# Editing a helical minibinder against a C2 domain

Target, a C2 domain-containing protein from Euteleostomi: MADCVSKVELTVCCSDLLDKDVGSKSDPVCVLLQSTGGDKWVELGRTERVKNCSSPAFSQRLRLDYHFEAVQNLKLQVYDIDNATSDLGDDDFLGGVELTLGQIVASKTLTRPLQLKKGKPAGKGSITVRLPALRPTLPL

Starting minibinder, 87 residues: SEERIEKVRQALKQMADYAAENFGKLRDPASMVEPKAQEFRYYAMFVVNDELAEEGLSEEEKEALIDEVVNYFIARMYEVLEELARQ

The site combined a target loop bearing Phe68 and Glu69, the neighbouring strand residue Tyr66, a helix spanning Gly102 to Ala106, and a tail rich in leucine and proline from Leu134 onward. The binder faced it mainly with helices 1 and 2. All structures and binding effects described here were computed, not measured. Edited residues always belong to the binder, and each variant was compared with the parent sequence, the best design up to that point.

## 1. G24R/Y43F

Gly24 in helix 1 had no lasting target contact, while Tyr43 in helix 2 lay against target Tyr66, Phe68 and Pro136. The pair was predicted to be harmless, but brought no gain and was not kept. Arg24 found no steady partner, and Phe43 held the old contacts and added target Cys4, suggesting that the ring was sufficient.

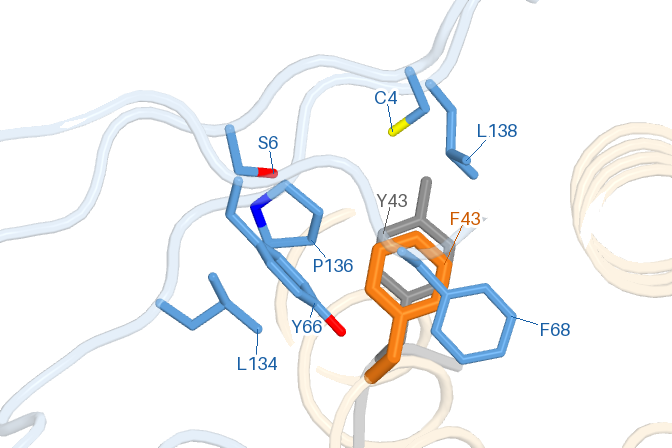
Y43F near target Cys4, Tyr66, Phe68 and Pro136, with the old side chain gray, the new one orange and target residues blue. Throughout, dashed lines are the polar contacts of just the one model drawn; a bond that most other predictions lack is treated as absent in the text.

## 2. M15L/N22Q

In helix 1, Met15 touched target Cys4, and Asn22 rested on target Glu69 and hydrogen-bonded to its backbone. The variant ranked better and became the parent sequence. Leu15 reached target Phe68 and Leu138 as well as Cys4, while Gln22 stayed on Glu69 without the hydrogen bond. Broader hydrophobic packing may explain the gain, although neither edit was tested alone.

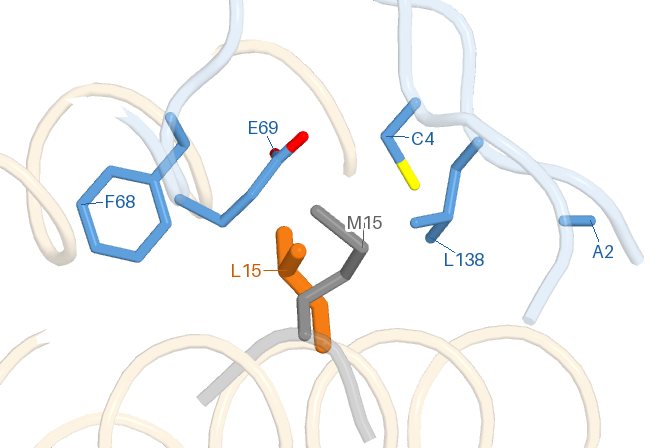
M15L near target Cys4, Phe68 and Leu138.

## 3. V8L/Q38F

Val8 in helix 1 contacted target Leu140, and Gln38 in helix 2 grazed target Ala106. This was a far poorer predicted binder, and it could not be placed reliably on the target. Both edits added bulk, but no contacts were available to show which mattered.

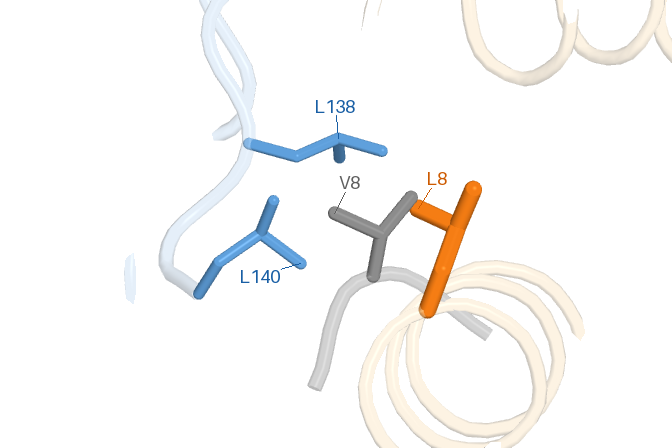
V8L near target Leu138 and Leu140.

## 4. A19V/Y43F

Ala19 in helix 1 sat against target Phe68 and Glu69. Tyr43 now touched target Tyr66, Leu134 and Pro136, and hydrogen-bonded to Ser6 and the Thr137 backbone. The variant ranked far worse, with no dependable binding geometry. Suspicion fell on valine because Y43F had been tolerated earlier, though the tyrosine now had hydrogen bonds to lose.

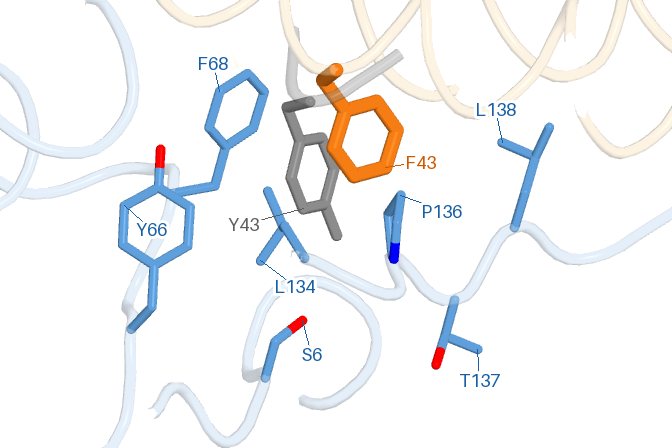
Y43F near target Ser6, Tyr66, Pro136 and Thr137.

## 5. A19V

Only Ala19, beside target Phe68 and Glu69, was changed. The edit was predicted to be very harmful, and no convincing complex emerged. Valine alone could therefore account for the previous result. Its branched side chain probably needed more room than the target loop allowed.

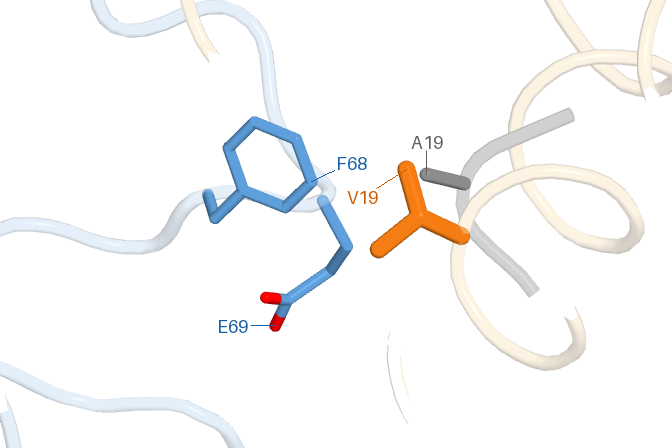
A19V beside target Phe68 and Glu69.

## 6. K36I

Lys36 in helix 2 lay against target Phe68 and hydrogen-bonded to its backbone. With isoleucine there, the design was predicted to bind far more tightly, and K36I joined the parent sequence.

Ile36 only brushed target Glu69 and Val71, but the whole binder shifted. Binder Ala11, Gln14 and Leu15 gained contact with target Pro139, while binder Val8, Leu12 and Ala19 left target Leu140, Leu138 and Phe68, respectively. Removing a long, charged side chain may have let the helices settle into a better fit, even at the cost of a hydrogen bond.

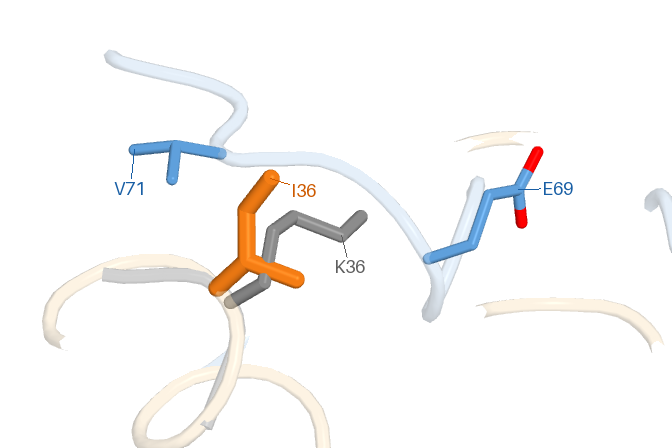
K36I near target Glu69 and Val71, with the old binder laid onto the new pose.

## 7. Y42F/D50N

In helix 2, Tyr42 covered target Gly102, Gln103 and Ala106, while Asp50 formed a salt bridge with target Lys108 and touched Pro136. The ranking hardly moved, so the parent sequence stayed. Phe42 covered the same patch, and Asn50 kept Pro136 and hydrogen-bonded to Lys108. Neither the hydroxyl nor the charge appeared essential.

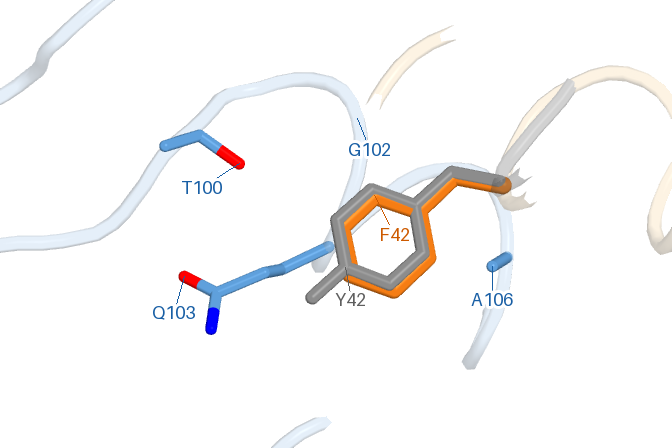
Y42F against target Gly102, Gln103 and Ala106.

## 8. E39R/Y43L

Glu39 in helix 2 contacted target Ala70, Val71 and Thr100, with hydrogen bonds to Thr100 and the Gly102 backbone. Tyr43 met target Tyr66 and Phe68 and hydrogen-bonded to the Thr137 backbone. Predicted binding was far weaker, with no trustworthy placement. Arginine reversed a charge and leucine removed an aromatic ring, and either could have been responsible.

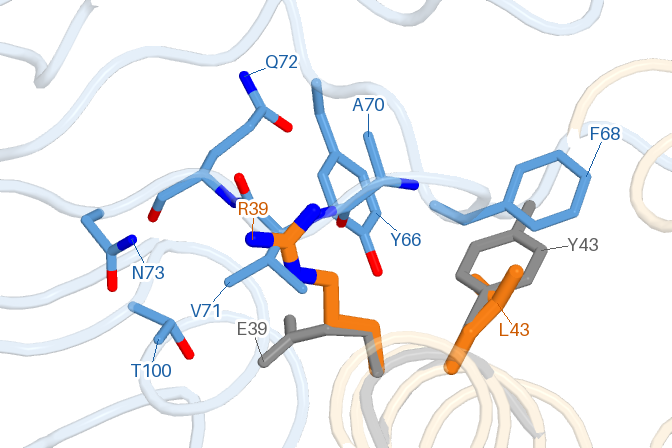
E39R/Y43L laid onto the earlier design's pose, near target Tyr66, Phe68, Val71 and Thr100.

## 9. D50N

Asp50, paired with target Lys108 and touching Pro136, was edited alone. The change was predicted to be harmless but was not adopted. Asn50 again kept Pro136 and replaced the salt bridge with a hydrogen bond. Salt bridges often add little where water competes for the charges, which may have applied here.

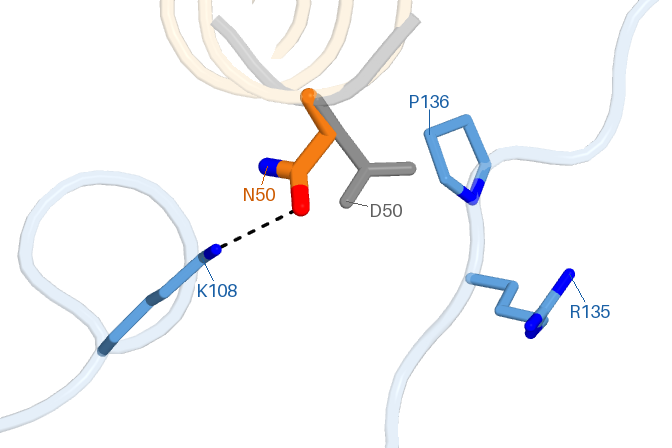
D50N near target Lys108, Arg135 and Pro136.

## 10. L15A/Y18F

In helix 1, Leu15 touched target Phe68 and Pro139, and Tyr18 touched target Met1, Cys4, Phe68 and Glu69. The variant ranked about level with the parent sequence, which was retained. Ala15 kept only Phe68, and Phe18 kept Phe68 and Glu69. Binder Ala11 traded target Leu138 and Pro139 for Leu140, binder Gln14 left Pro139, and binder Met45 gained target Ala106. These rearrangements may have offset the lost packing, and they caution against crediting leucine alone for variant 2.

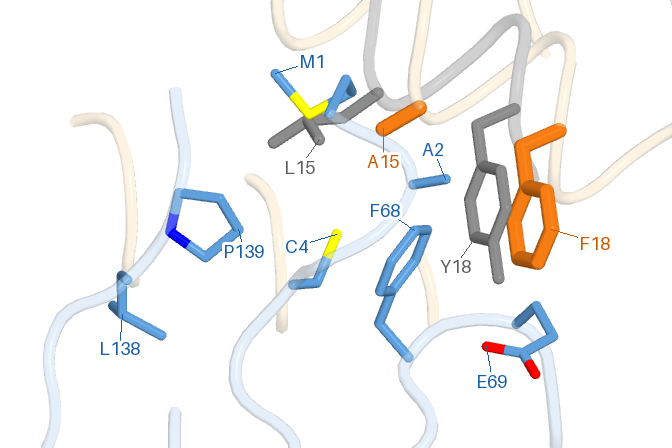
L15A/Y18F near target Met1, Cys4, Phe68, Glu69 and Pro139.

## 11. E39W/F46L

Glu39 hydrogen-bonded to target Thr100 and Gly102, while Phe46, further along helix 2, nestled among target Val105, Lys108, Leu134, Arg135 and Pro136. Together the edits were predicted to be very harmful, leaving the binding mode uncertain. Tryptophan may have crowded a polar site, or leucine may have filled the ring's space poorly.

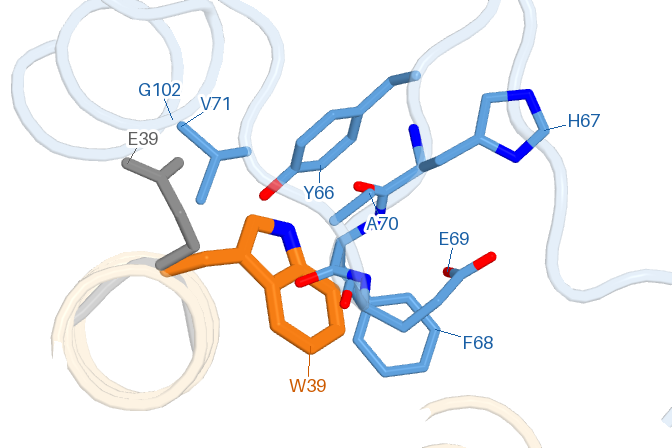
E39W laid onto the earlier design's pose, near target Phe68, Ala70, Val71 and Gly102.

## 12. I36L

Ile36 made only glancing contact with target Glu69 and Val71. Leucine ranked about the same and was not carried forward. It touched target Ala70, while binder Glu39 lost its hydrogen bond to the target Gly102 backbone. The tie suggested that the earlier gain owed more to replacing lysine than to isoleucine's exact shape.

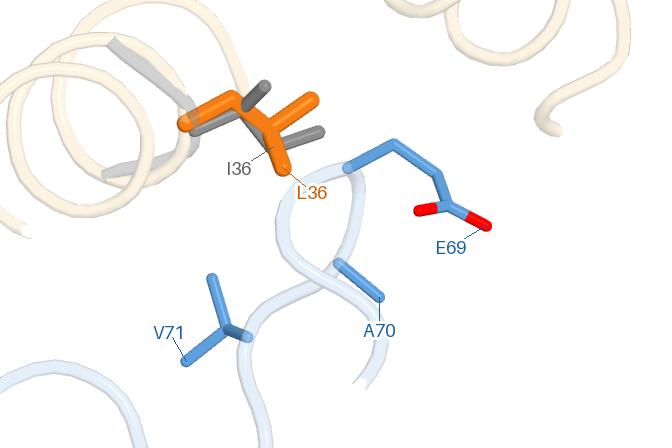
I36L near target Glu69, Ala70 and Val71.

## 13. A11L/M45V

Ala11 in helix 1 lay against target Leu138 and Pro139, and Met45 in helix 2 skimmed target Ala106. Predicted binding was essentially unchanged, and the parent sequence stood. Leu11 contacted Leu138 and Leu140, and Val45 settled against Ala106. Binder Val8 and Glu51 gained target Leu140, and binder Leu15 gained Leu138. However, binder Gln14 and Leu15 lost target Pro139, and binder Phe46 lost target Arg135. The tail seemed to accept alternative packing arrangements of similar worth.

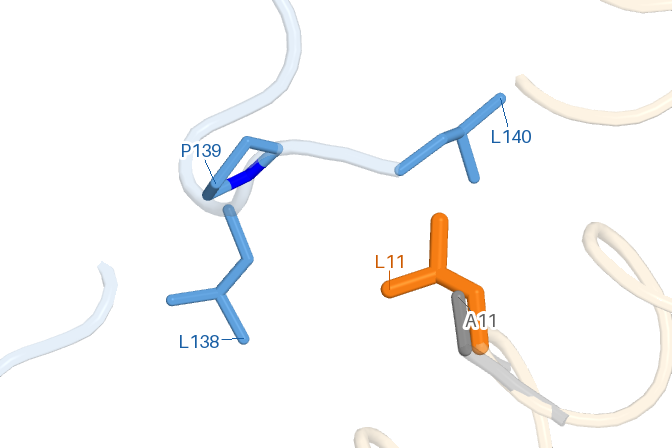
A11L beside target Leu138, Pro139 and Leu140.

## 14. Q22V/E39W

Gln22 rested on target Glu69, and Glu39 sat among target Ala70, Val71, Thr100 and Gly102. The result was a far poorer predicted binder without a reliable docked position. Sharing E39W with variant 11 made tryptophan the likelier cause, but valine, which suits helices poorly, could also have contributed.

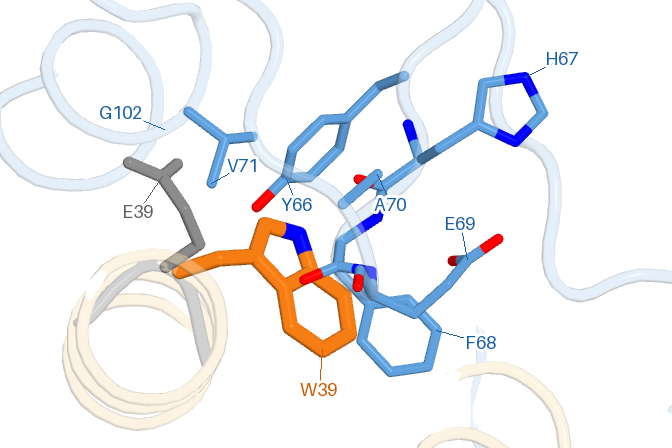
E39W laid onto the earlier design's pose, beside target Glu69, Ala70, Val71 and Gly102.

## 15. Y43F

Tyr43 contacted target Tyr66 and Phe68 and hydrogen-bonded to the Thr137 backbone. Removing its hydroxyl was predicted to be harmless, though the edit was not kept. Phe43 lost the hydrogen bond but retained both aromatic neighbours, again pointing to ring packing as the main contribution.

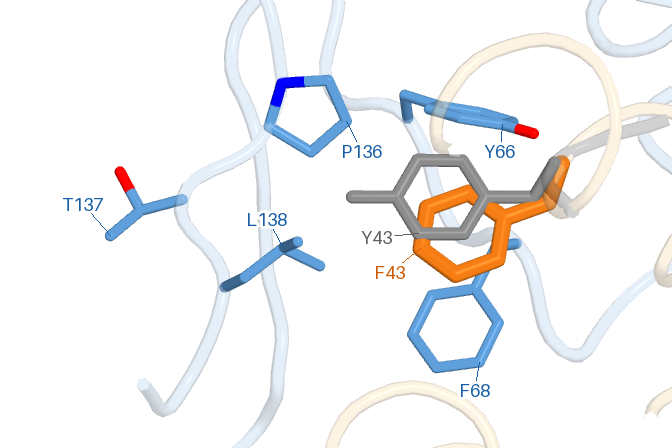
Y43F near target Tyr66, Phe68 and Thr137.

## 16. Y43F/D50N

Tyr43 hydrogen-bonded to the target Thr137 backbone, and Asp50 paired with target Lys108. Editing both left the ranking much the same and the parent sequence in place. Phe43 stayed on target Tyr66 and Phe68, while Asn50 touched target Pro136 and now hydrogen-bonded to Arg135. Binder Gln14, Tyr18 and Phe46 lost target Pro139, Cys4 and Lys108, respectively. The two original polar interactions appeared dispensable even together.

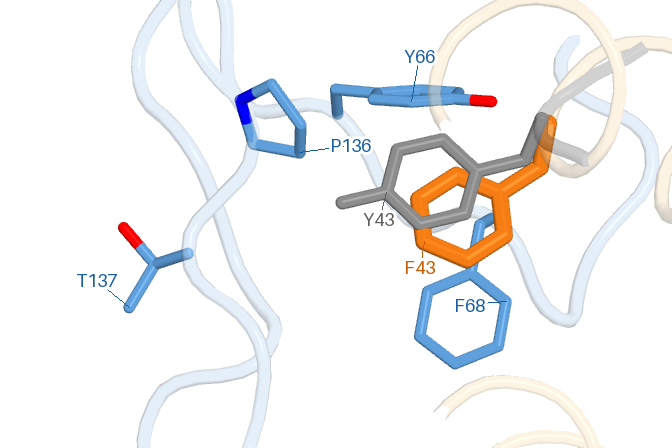
Y43F among target Tyr66, Phe68, Pro136 and Thr137.

## 17. A19L

In the shifted complex, Ala19 touched only target Glu69. Leucine ranked far worse and gave no credible arrangement on the target. As with valine, the likely problem was too much bulk where helix 1 approached the loop.

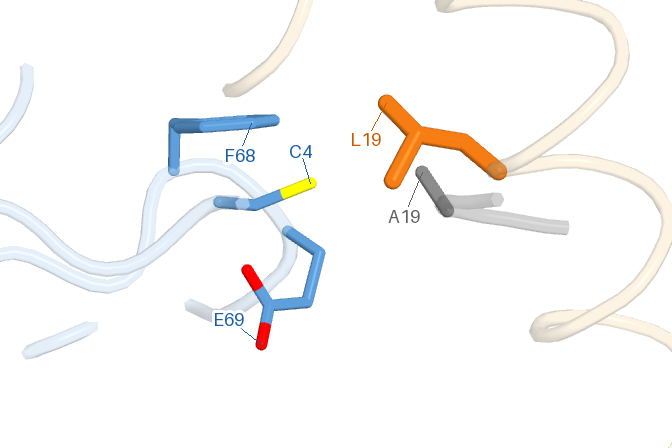
A19L near target Cys4, Phe68 and Glu69.

## 18. A19T/F46K

Ala19 faced target Glu69, and Phe46 bridged target Val105, Lys108 and the tail. The variant was predicted to bind far more weakly, and its position was unresolved. Threonine is branched like valine, while lysine brought positive charge toward target Lys108 and Arg135. Either could explain the loss.

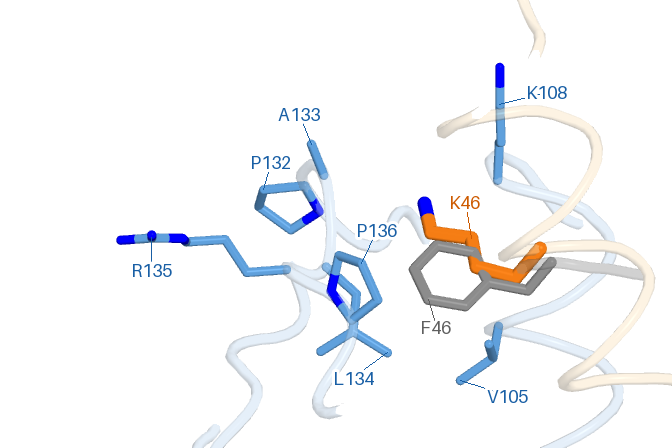
F46K near target Val105, Lys108, Leu134, Arg135 and Pro136.

## 19. F46G

This edit removed the side chain of Phe46 from among target Val105, Lys108, Leu134, Arg135 and Pro136. It was predicted to be harmful and was discarded. Gly46 scarcely reached target Val105, Ala106 and Lys108. Binder Met45 gained Ala106, but binder Ala11 and Gln14 lost target Pro139, and binder Asp50 lost target Pro136. Lost ring packing was the likely cause, perhaps compounded by glycine's tendency to loosen helices. The drop was smaller than in variants 11 and 18, suggesting that the accompanying edits had mattered there.

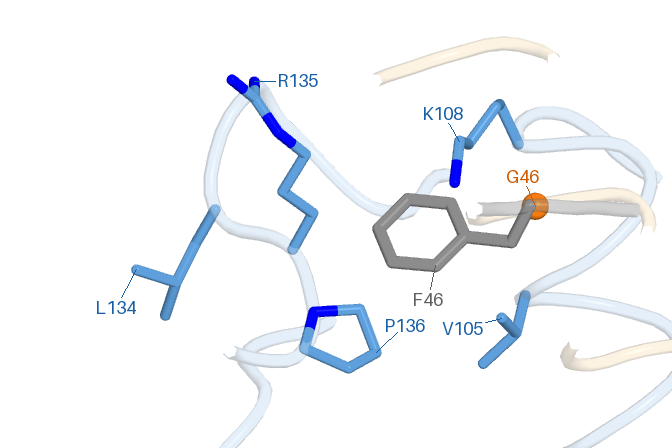
F46G near target Val105, Lys108, Leu134, Arg135 and Pro136.

## The final design and the target's preferences

The best design was variant 6, carrying M15L/N22Q/K36I. It ranked far better than the start, and its interface was predicted with confidence.

Final sequence: SEERIEKVRQALKQLADYAAEQFGKLRDPASMVEPIAQEFRYYAMFVVNDELAEEGLSEEEKEALIDEVVNYFIARMYEVLEELARQ

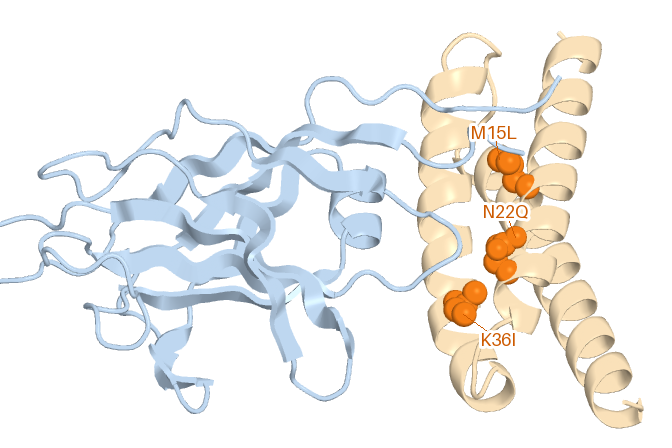
The whole final complex, with the target pale blue, the binder pale orange and the side chains from M15L/N22Q/K36I as orange spheres.

The predictions favored a largely hydrophobic face built from two helices. Binder Leu15, Tyr18, Phe40 and Tyr43 surrounded target Phe68, binder Tyr42 covered the target helix, and binder Phe46 and Val47 met the tail. The clearest preferences on the binder were a small alanine at 19, isoleucine or leucine in place of lysine at 36, and a large hydrophobic side chain such as phenylalanine at 46. Either tyrosine or phenylalanine served at 43. Glutamate, with its hydrogen bonds, looked worth keeping at 39, although it was never edited alone.

Binder positions 11, 15, 18, 24, 42, 45 and 50 tolerated the replacements tried, mostly in pairs and without gain. The predictions argued against enlarging Ala19 or stripping away the Phe46 side chain. They also disfavored the V8L/Q38F combination and, less conclusively, arginine or tryptophan at 39.